# Side-chain replacements in a minibinder against a Copia-like domain protein

The target was a retrotransposon Copia-like N-terminal domain-containing protein from rosids, and the binder was a miniprotein of 65 residues.

Target sequence: MAPDNDAKPVDREKSSSTTDRDAYDSTDPYCIHHSDHPGMILASMPLTGDNYSTWSREVRISLSVKNKTGFIDGSIVKPSLTKKPIEYQRWQRCNDMILSWILNSLDPDLANSVIYAETAHEVWTDLKERFS

Starting binder sequence: MNKKKEELTEDEKEERKEKKREKLEKLYKAAAEAFKENLGDDEISKKDIKELKKSFKKLEEKLLG

Every structure and binding outcome described here came from computational prediction, not from measurement.

The site combined a helical stretch of the target, including Arg93, Asp96, Met97, Ser100 and Asn104, with a loop running through Ile32, His34, His37 and Pro38. It extended to a patch around Pro108, Asn112 and Ile115.

The binder met this surface with two helices. In helix 1, Leu27 and Ala30 lay against target Asp96, Glu37 formed a salt bridge with target Arg93, and Phe35, Asn38 and Leu39 engaged the loop. In helix 2, Leu52 rested on target Pro38, while Phe56, Leu59, Lys62 and Leu63 followed the target from Ser100 to Ile115. Each variant was made from, and compared with, the best design so far, called the reference.

## S45L and F56M

With S45L and F56M together in helix 2, predicted binding was far weaker. Binder Ser45 had made no consistent contact with the target, whereas Phe56 had lain against target Ser100. The variant could not be placed reliably on the target, so its contacts were unknown. Exchanging a rigid ring for flexible methionine may have loosened the packing, or leucine may have been unsuitable at position 45, but the two effects could not be separated. The starting design remained the reference.

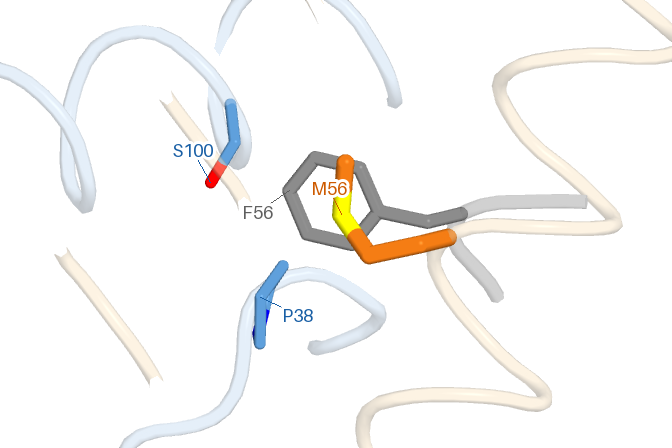
F56M is shown near target Pro38 and Ser100, with the old side chain in gray, the new one in orange and target residues in blue. Here and below, any dashes link polar atoms that lie close in one sampled model; the text follows the consensus of the predictions, so the two can differ.

## D48Y

The helix 2 variant D48Y scored below the reference. Binder Asp48 had only grazed target His34. Tyrosine hydrogen-bonded to the backbone of that residue and packed against target His34, His37 and Pro38. Farther along the helix, however, binder Lys62 lost its hydrogen bonds to the backbone of target Leu103 and Leu106. This distant loss may have outweighed the local gain, and the variant was set aside.

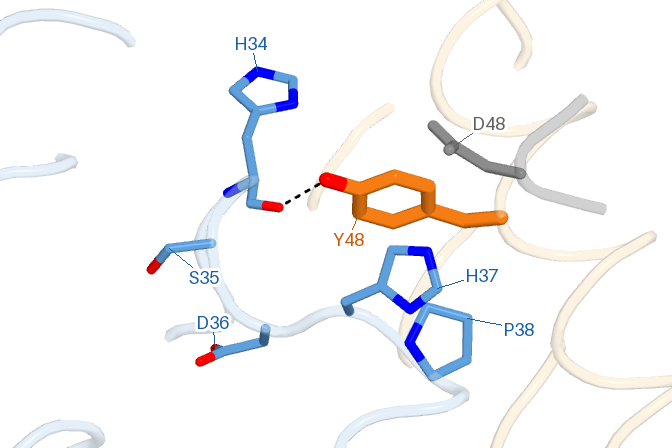
D48Y is shown beside the target segment from His34 to Pro38.

## E33Q

E33Q, in helix 1, left predicted affinity about the same. Glutamate and glutamine both rested against target Arg93. They are similar in shape but differ in charge, which suggested that a negative charge at binder position 33 contributed little. Glu33 was retained.

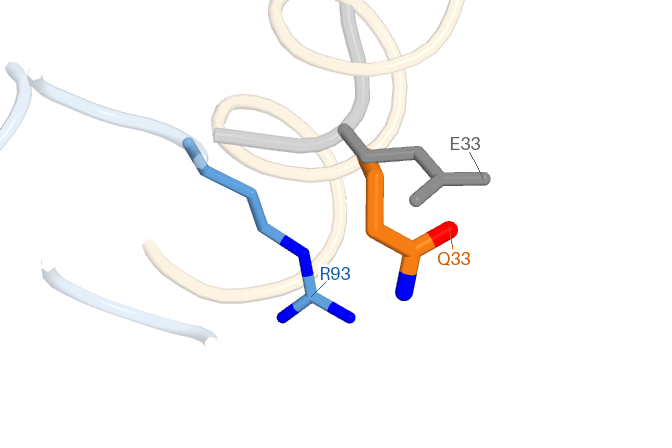
E33Q is shown with target Arg93.

## F35Y

The helix 1 replacement F35Y scored about level with the reference. Binder Phe35 had touched target Ile32, His37, Pro38 and Met97. Tyrosine kept only His37 and Pro38, and its hydroxyl made no hydrogen bond to the target. Meanwhile, binder Ala34 came into contact with target Ile32, perhaps offsetting the loss. The reference was unchanged.

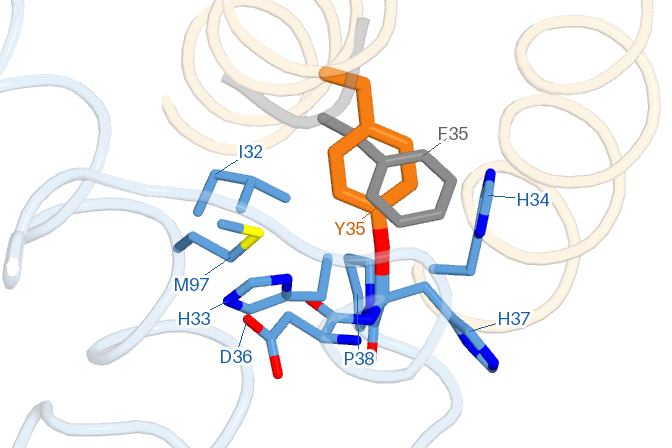
F35Y is shown among target residues including Ile32, Asp36, His37, Pro38 and Met97.

## K5N

K5N made no appreciable difference to predicted binding. Position 5 lay in a loop near the binder's N terminus, where neither lysine nor asparagine held a lasting contact with the target. A new contact between binder Leu27 and target Ser100 brought no evident benefit, and the replacement was not kept.

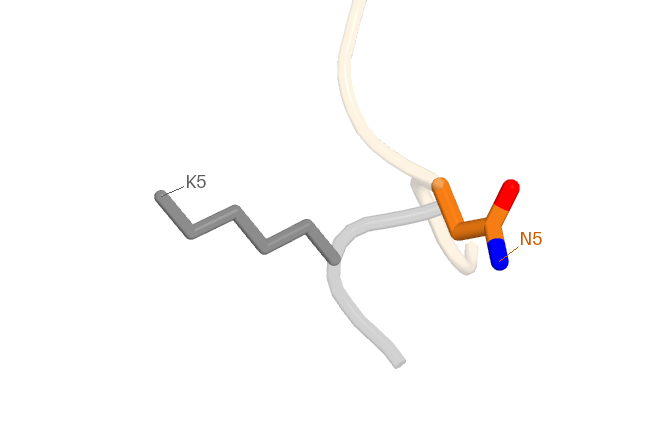
K5N is shown with the old binder superimposed on the new pose and no target residue near enough to draw.

## E60L

The helix 2 variant E60L was predicted to bind far more weakly and was discarded. Binder Glu60 had no persistent target contact, and the variant gave no trustworthy bound arrangement, so contacts did not explain the result. Glutamate can support a small helical protein through internal salt bridges and a polar surface, and leucine might have disturbed such a role.

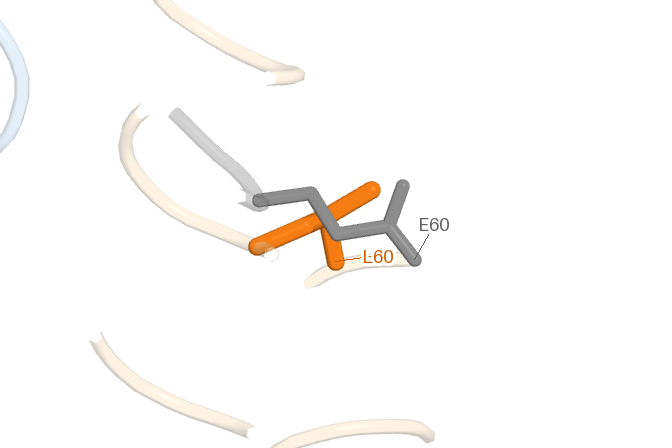
E60L is shown with no target residue within drawing range.

## N38K and L52F

Combining N38K in helix 1 with L52F in helix 2 lowered predicted affinity. Binder Asn38 had packed against target Ile32 and hydrogen-bonded to its backbone; lysine gave up those interactions and lay against target His34. At position 52, phenylalanine met target Pro38 as leucine had. Elsewhere, binder Glu33 parted from target Arg93, and binder Phe56 from target Ser100. The lost hydrogen bond was a plausible cause, but the bulkier ring could also have shifted the binder. Neither replacement was carried forward.

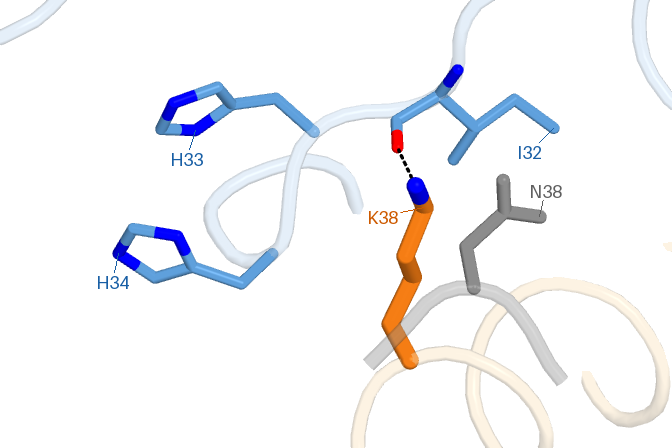
N38K is shown with target Ile32, His33 and His34, with the old binder superimposed on the new pose.

## K62P

K62P, near the end of helix 2, was expected to hurt binding. Binder Lys62 had hydrogen-bonded to the backbone of target Leu103, Asn104 and Leu106 while leaning on Pro108. Lysine suits such a spot, because carbonyl groups left free at the end of a target helix can accept bonds from its amino group. Proline cannot donate these bonds and tends to distort helices. Either property could have mattered, although the variant's placement was too uncertain to tell. Lys62 stayed.

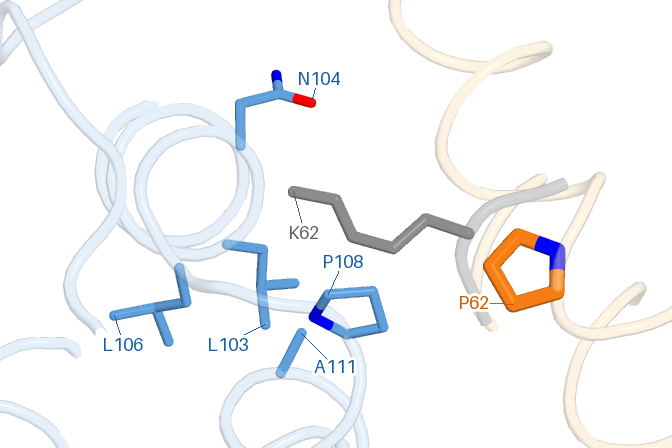
K62P is shown with target Leu103, Asn104, Leu106, Pro108 and Ala111, with the variant superimposed on the earlier pose.

## A30S and A31V

With A30S and A31V in helix 1, predicted binding was stronger. Binder Ala30 had touched target Arg93 and Asp96; serine gave up Arg93 but stayed against Asp96 and formed a hydrogen bond with it. Binder Ala31 had touched target Pro38, whereas valine packed against Met97.

A hydroxyl is a natural partner for aspartate, and a branched hydrocarbon suits methionine. Both matches may have contributed, but neither replacement was tested alone. This variant became the reference.

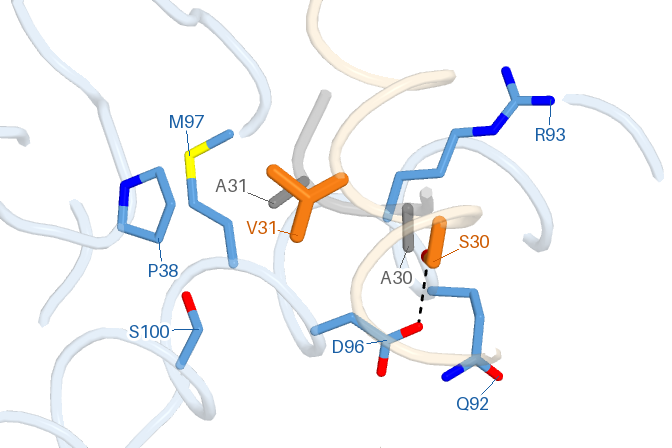
A30S and A31V are shown with target residues including Pro38, Arg93, Asp96 and Met97.

## D48Y with Ser30 and Val31

Added to the new reference, D48Y raised predicted affinity. Where aspartate had merely brushed target His34, tyrosine again hydrogen-bonded to its backbone and laid its ring against target His37 and Pro38. Binder Val31 gained contact with target Asp96, while binder Leu27 lost contact with target Leu99.

The local interactions resembled those of the earlier D48Y variant, but this time binder Lys62 lost no hydrogen bonds. The changes in helix 1 may have seated the binder so that both parts of helix 2 could engage at once. Tyr48 joined the reference.

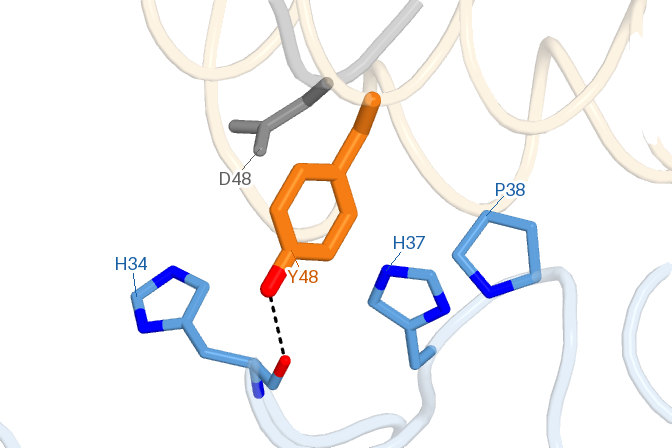
D48Y is shown with target His34, His37 and Pro38.

## F35Y with Ser30, Val31 and Tyr48

In this background, the F35Y variant was predicted to bind more tightly. Binder Phe35 had been lying against target Asp36, His37, Pro38 and Met97. Tyrosine packed against Ile32, Asp36 and Pro38 and added a hydrogen bond to the Asp36 backbone.

That bond had been absent when F35Y made no difference to the starting design. The hydroxyl therefore seemed useful only when its surroundings brought a partner within reach. Tyr35 was carried forward.

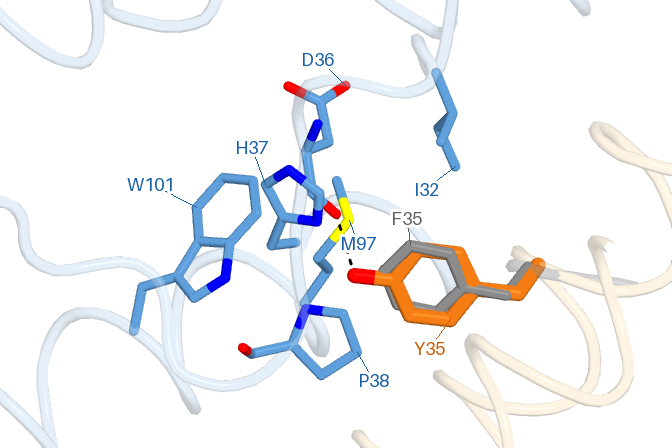
F35Y is shown with target Ile32, Asp36, His37, Pro38, Met97 and Trp101.

## E51G

Predicted binding was essentially unchanged by E51G in helix 2. Binder Glu51 had rested on target Pro38, which glycine scarcely reached. The contact was probably dispensable because binder Tyr35 and Tyr48 also covered that proline. The reference kept Glu51.

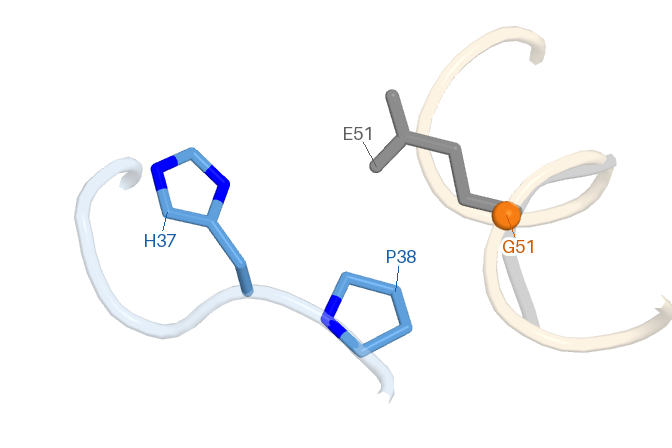
E51G is shown beside target His37 and Pro38.

## A34E

The helix 1 variant A34E scored below the reference and was dropped. Binder Ala34 had touched target Arg93, and glutamate reached both Arg93 and Ile32. Despite their opposite charges, the glutamate and arginine formed no salt bridge. The larger side chain may have crowded the space between the target's loop and helix.

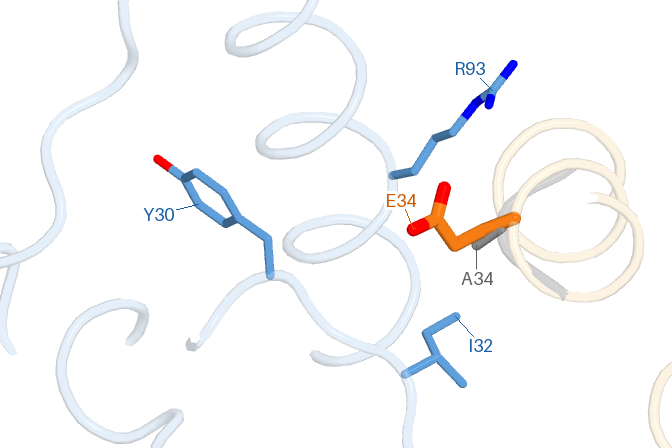
A34E is shown with target Tyr30, Ile32 and Arg93.

## A34T

A34T also gave weaker predicted binding and was not kept. Like glutamate, threonine added contact with target Ile32 to alanine's contact with Arg93. Since threonine is uncharged, added bulk was a likelier common cause than charge, although its branched side chain is also less suited to a helix.

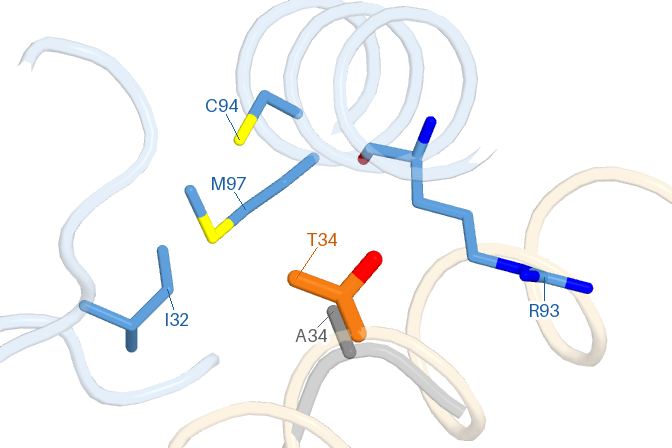
A34T is shown with target Ile32, Arg93, Cys94 and Met97.

## L27V

The helix 1 variant L27V scored on a par with the reference. Leucine and valine both lay against target Asp96, so the shorter side chain apparently sufficed for this contact. Leu27 remained in the binder.

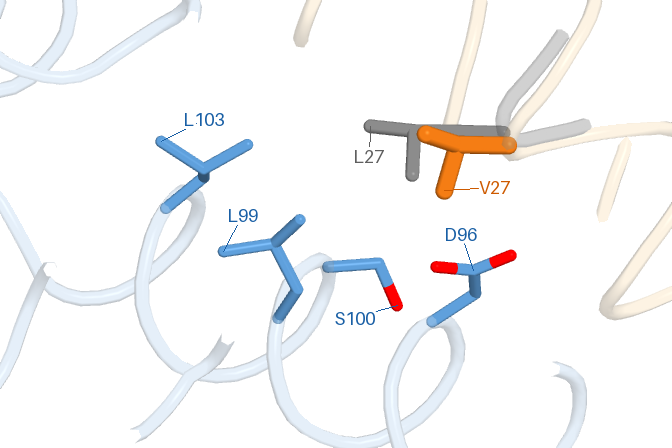
L27V is shown with target Asp96, Leu99, Ser100 and Leu103.

## K20E

Predicted affinity was lower with K20E, a charge reversal in helix 1. Binder Lys20 had hydrogen-bonded to target Asn112, whereas glutamate lay against Ile115 and Tyr116. Binder Arg16 gained a backbone hydrogen bond with target Tyr116, but binder Tyr35 lost contact with target Ile32. The new interactions apparently did not compensate for the old ones, and Lys20 was retained.

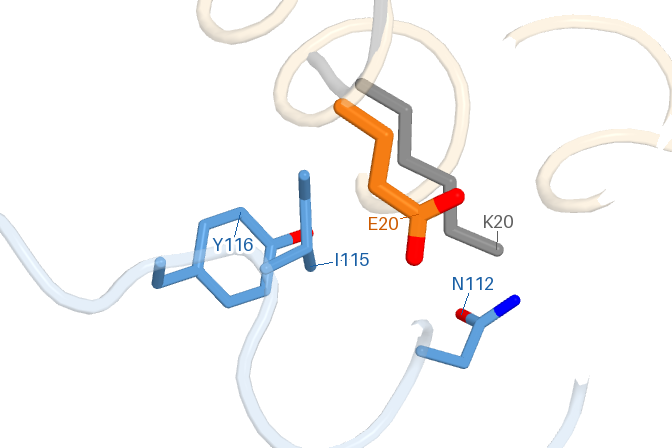
K20E is shown with target Asn112, Ile115 and Tyr116.

## A34G

The A34G variant scored above the reference and replaced it. Binder Ala34 had packed against target Arg93, while glycine made only glancing contact with Arg93 and Ile32, so no substantial new contact accounted for the gain. Read alongside A34E and A34T, the result suggested a preference for minimal bulk. Glycine usually destabilizes a helix, but here removing the methyl group may have let helix 1 settle more comfortably on the target.

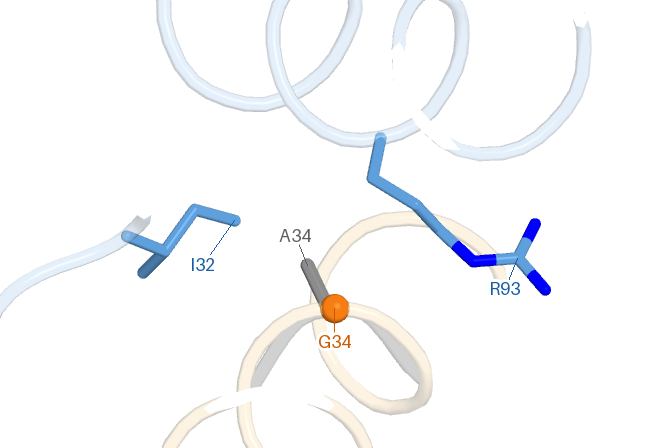
A34G is shown with target Ile32 and Arg93.

## The final design

The best design carried A30S, A31V, A34G, F35Y and D48Y. Its predicted binding was far stronger than that of the starting design, and its interface was modelled with confidence.

Final binder sequence: MNKKKEELTEDEKEERKEKKREKLEKLYKSVAEGYKENLGDDEISKKYIKELKKSFKKLEEKLLG

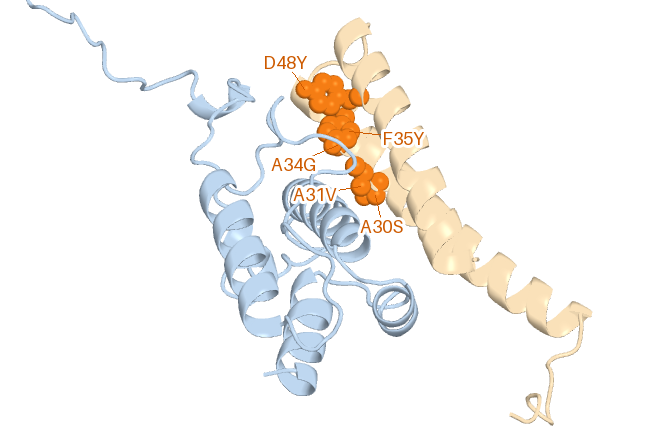
The final complex is shown with the target in pale blue, the binder in pale orange and side chains that differ from the start as orange spheres.

## What the predictions favored

At the target's loop, the predictions favored side chains that combined packing with hydrogen bonds to the backbone. Binder Tyr35 and Tyr48 lay against target Pro38 and bonded to Asp36 and His34, respectively. Binder Asn38 bonded to the backbone of target Ile32, and binder Ser55 to that of target Gly39.

Along the target's helix, the favored arrangement had a small hydroxyl side chain at binder position 30 facing Asp96, a compact hydrophobic one at 31 facing Met97, and glycine at 34. The tyrosines were predicted to help only in backgrounds that already contained Ser30 and Val31. Binder Glu37 kept its salt bridge with target Arg93. At the other end of the site, the predictions favored lysine at binder positions 20 and 62, reaching target Asn112 and the backbone around Leu103 to Leu106, respectively.

Binder positions 5, 27, 33 and 51 tolerated the replacements tried. The predictions disfavored the larger side chains tried at 34, glutamate at 20, proline at 62, and N38K paired with L52F. The largest predicted losses came from S45L paired with F56M and from E60L. Both variants put leucine in place of a polar residue outside the interface, a reason for caution even at positions that did not touch the target.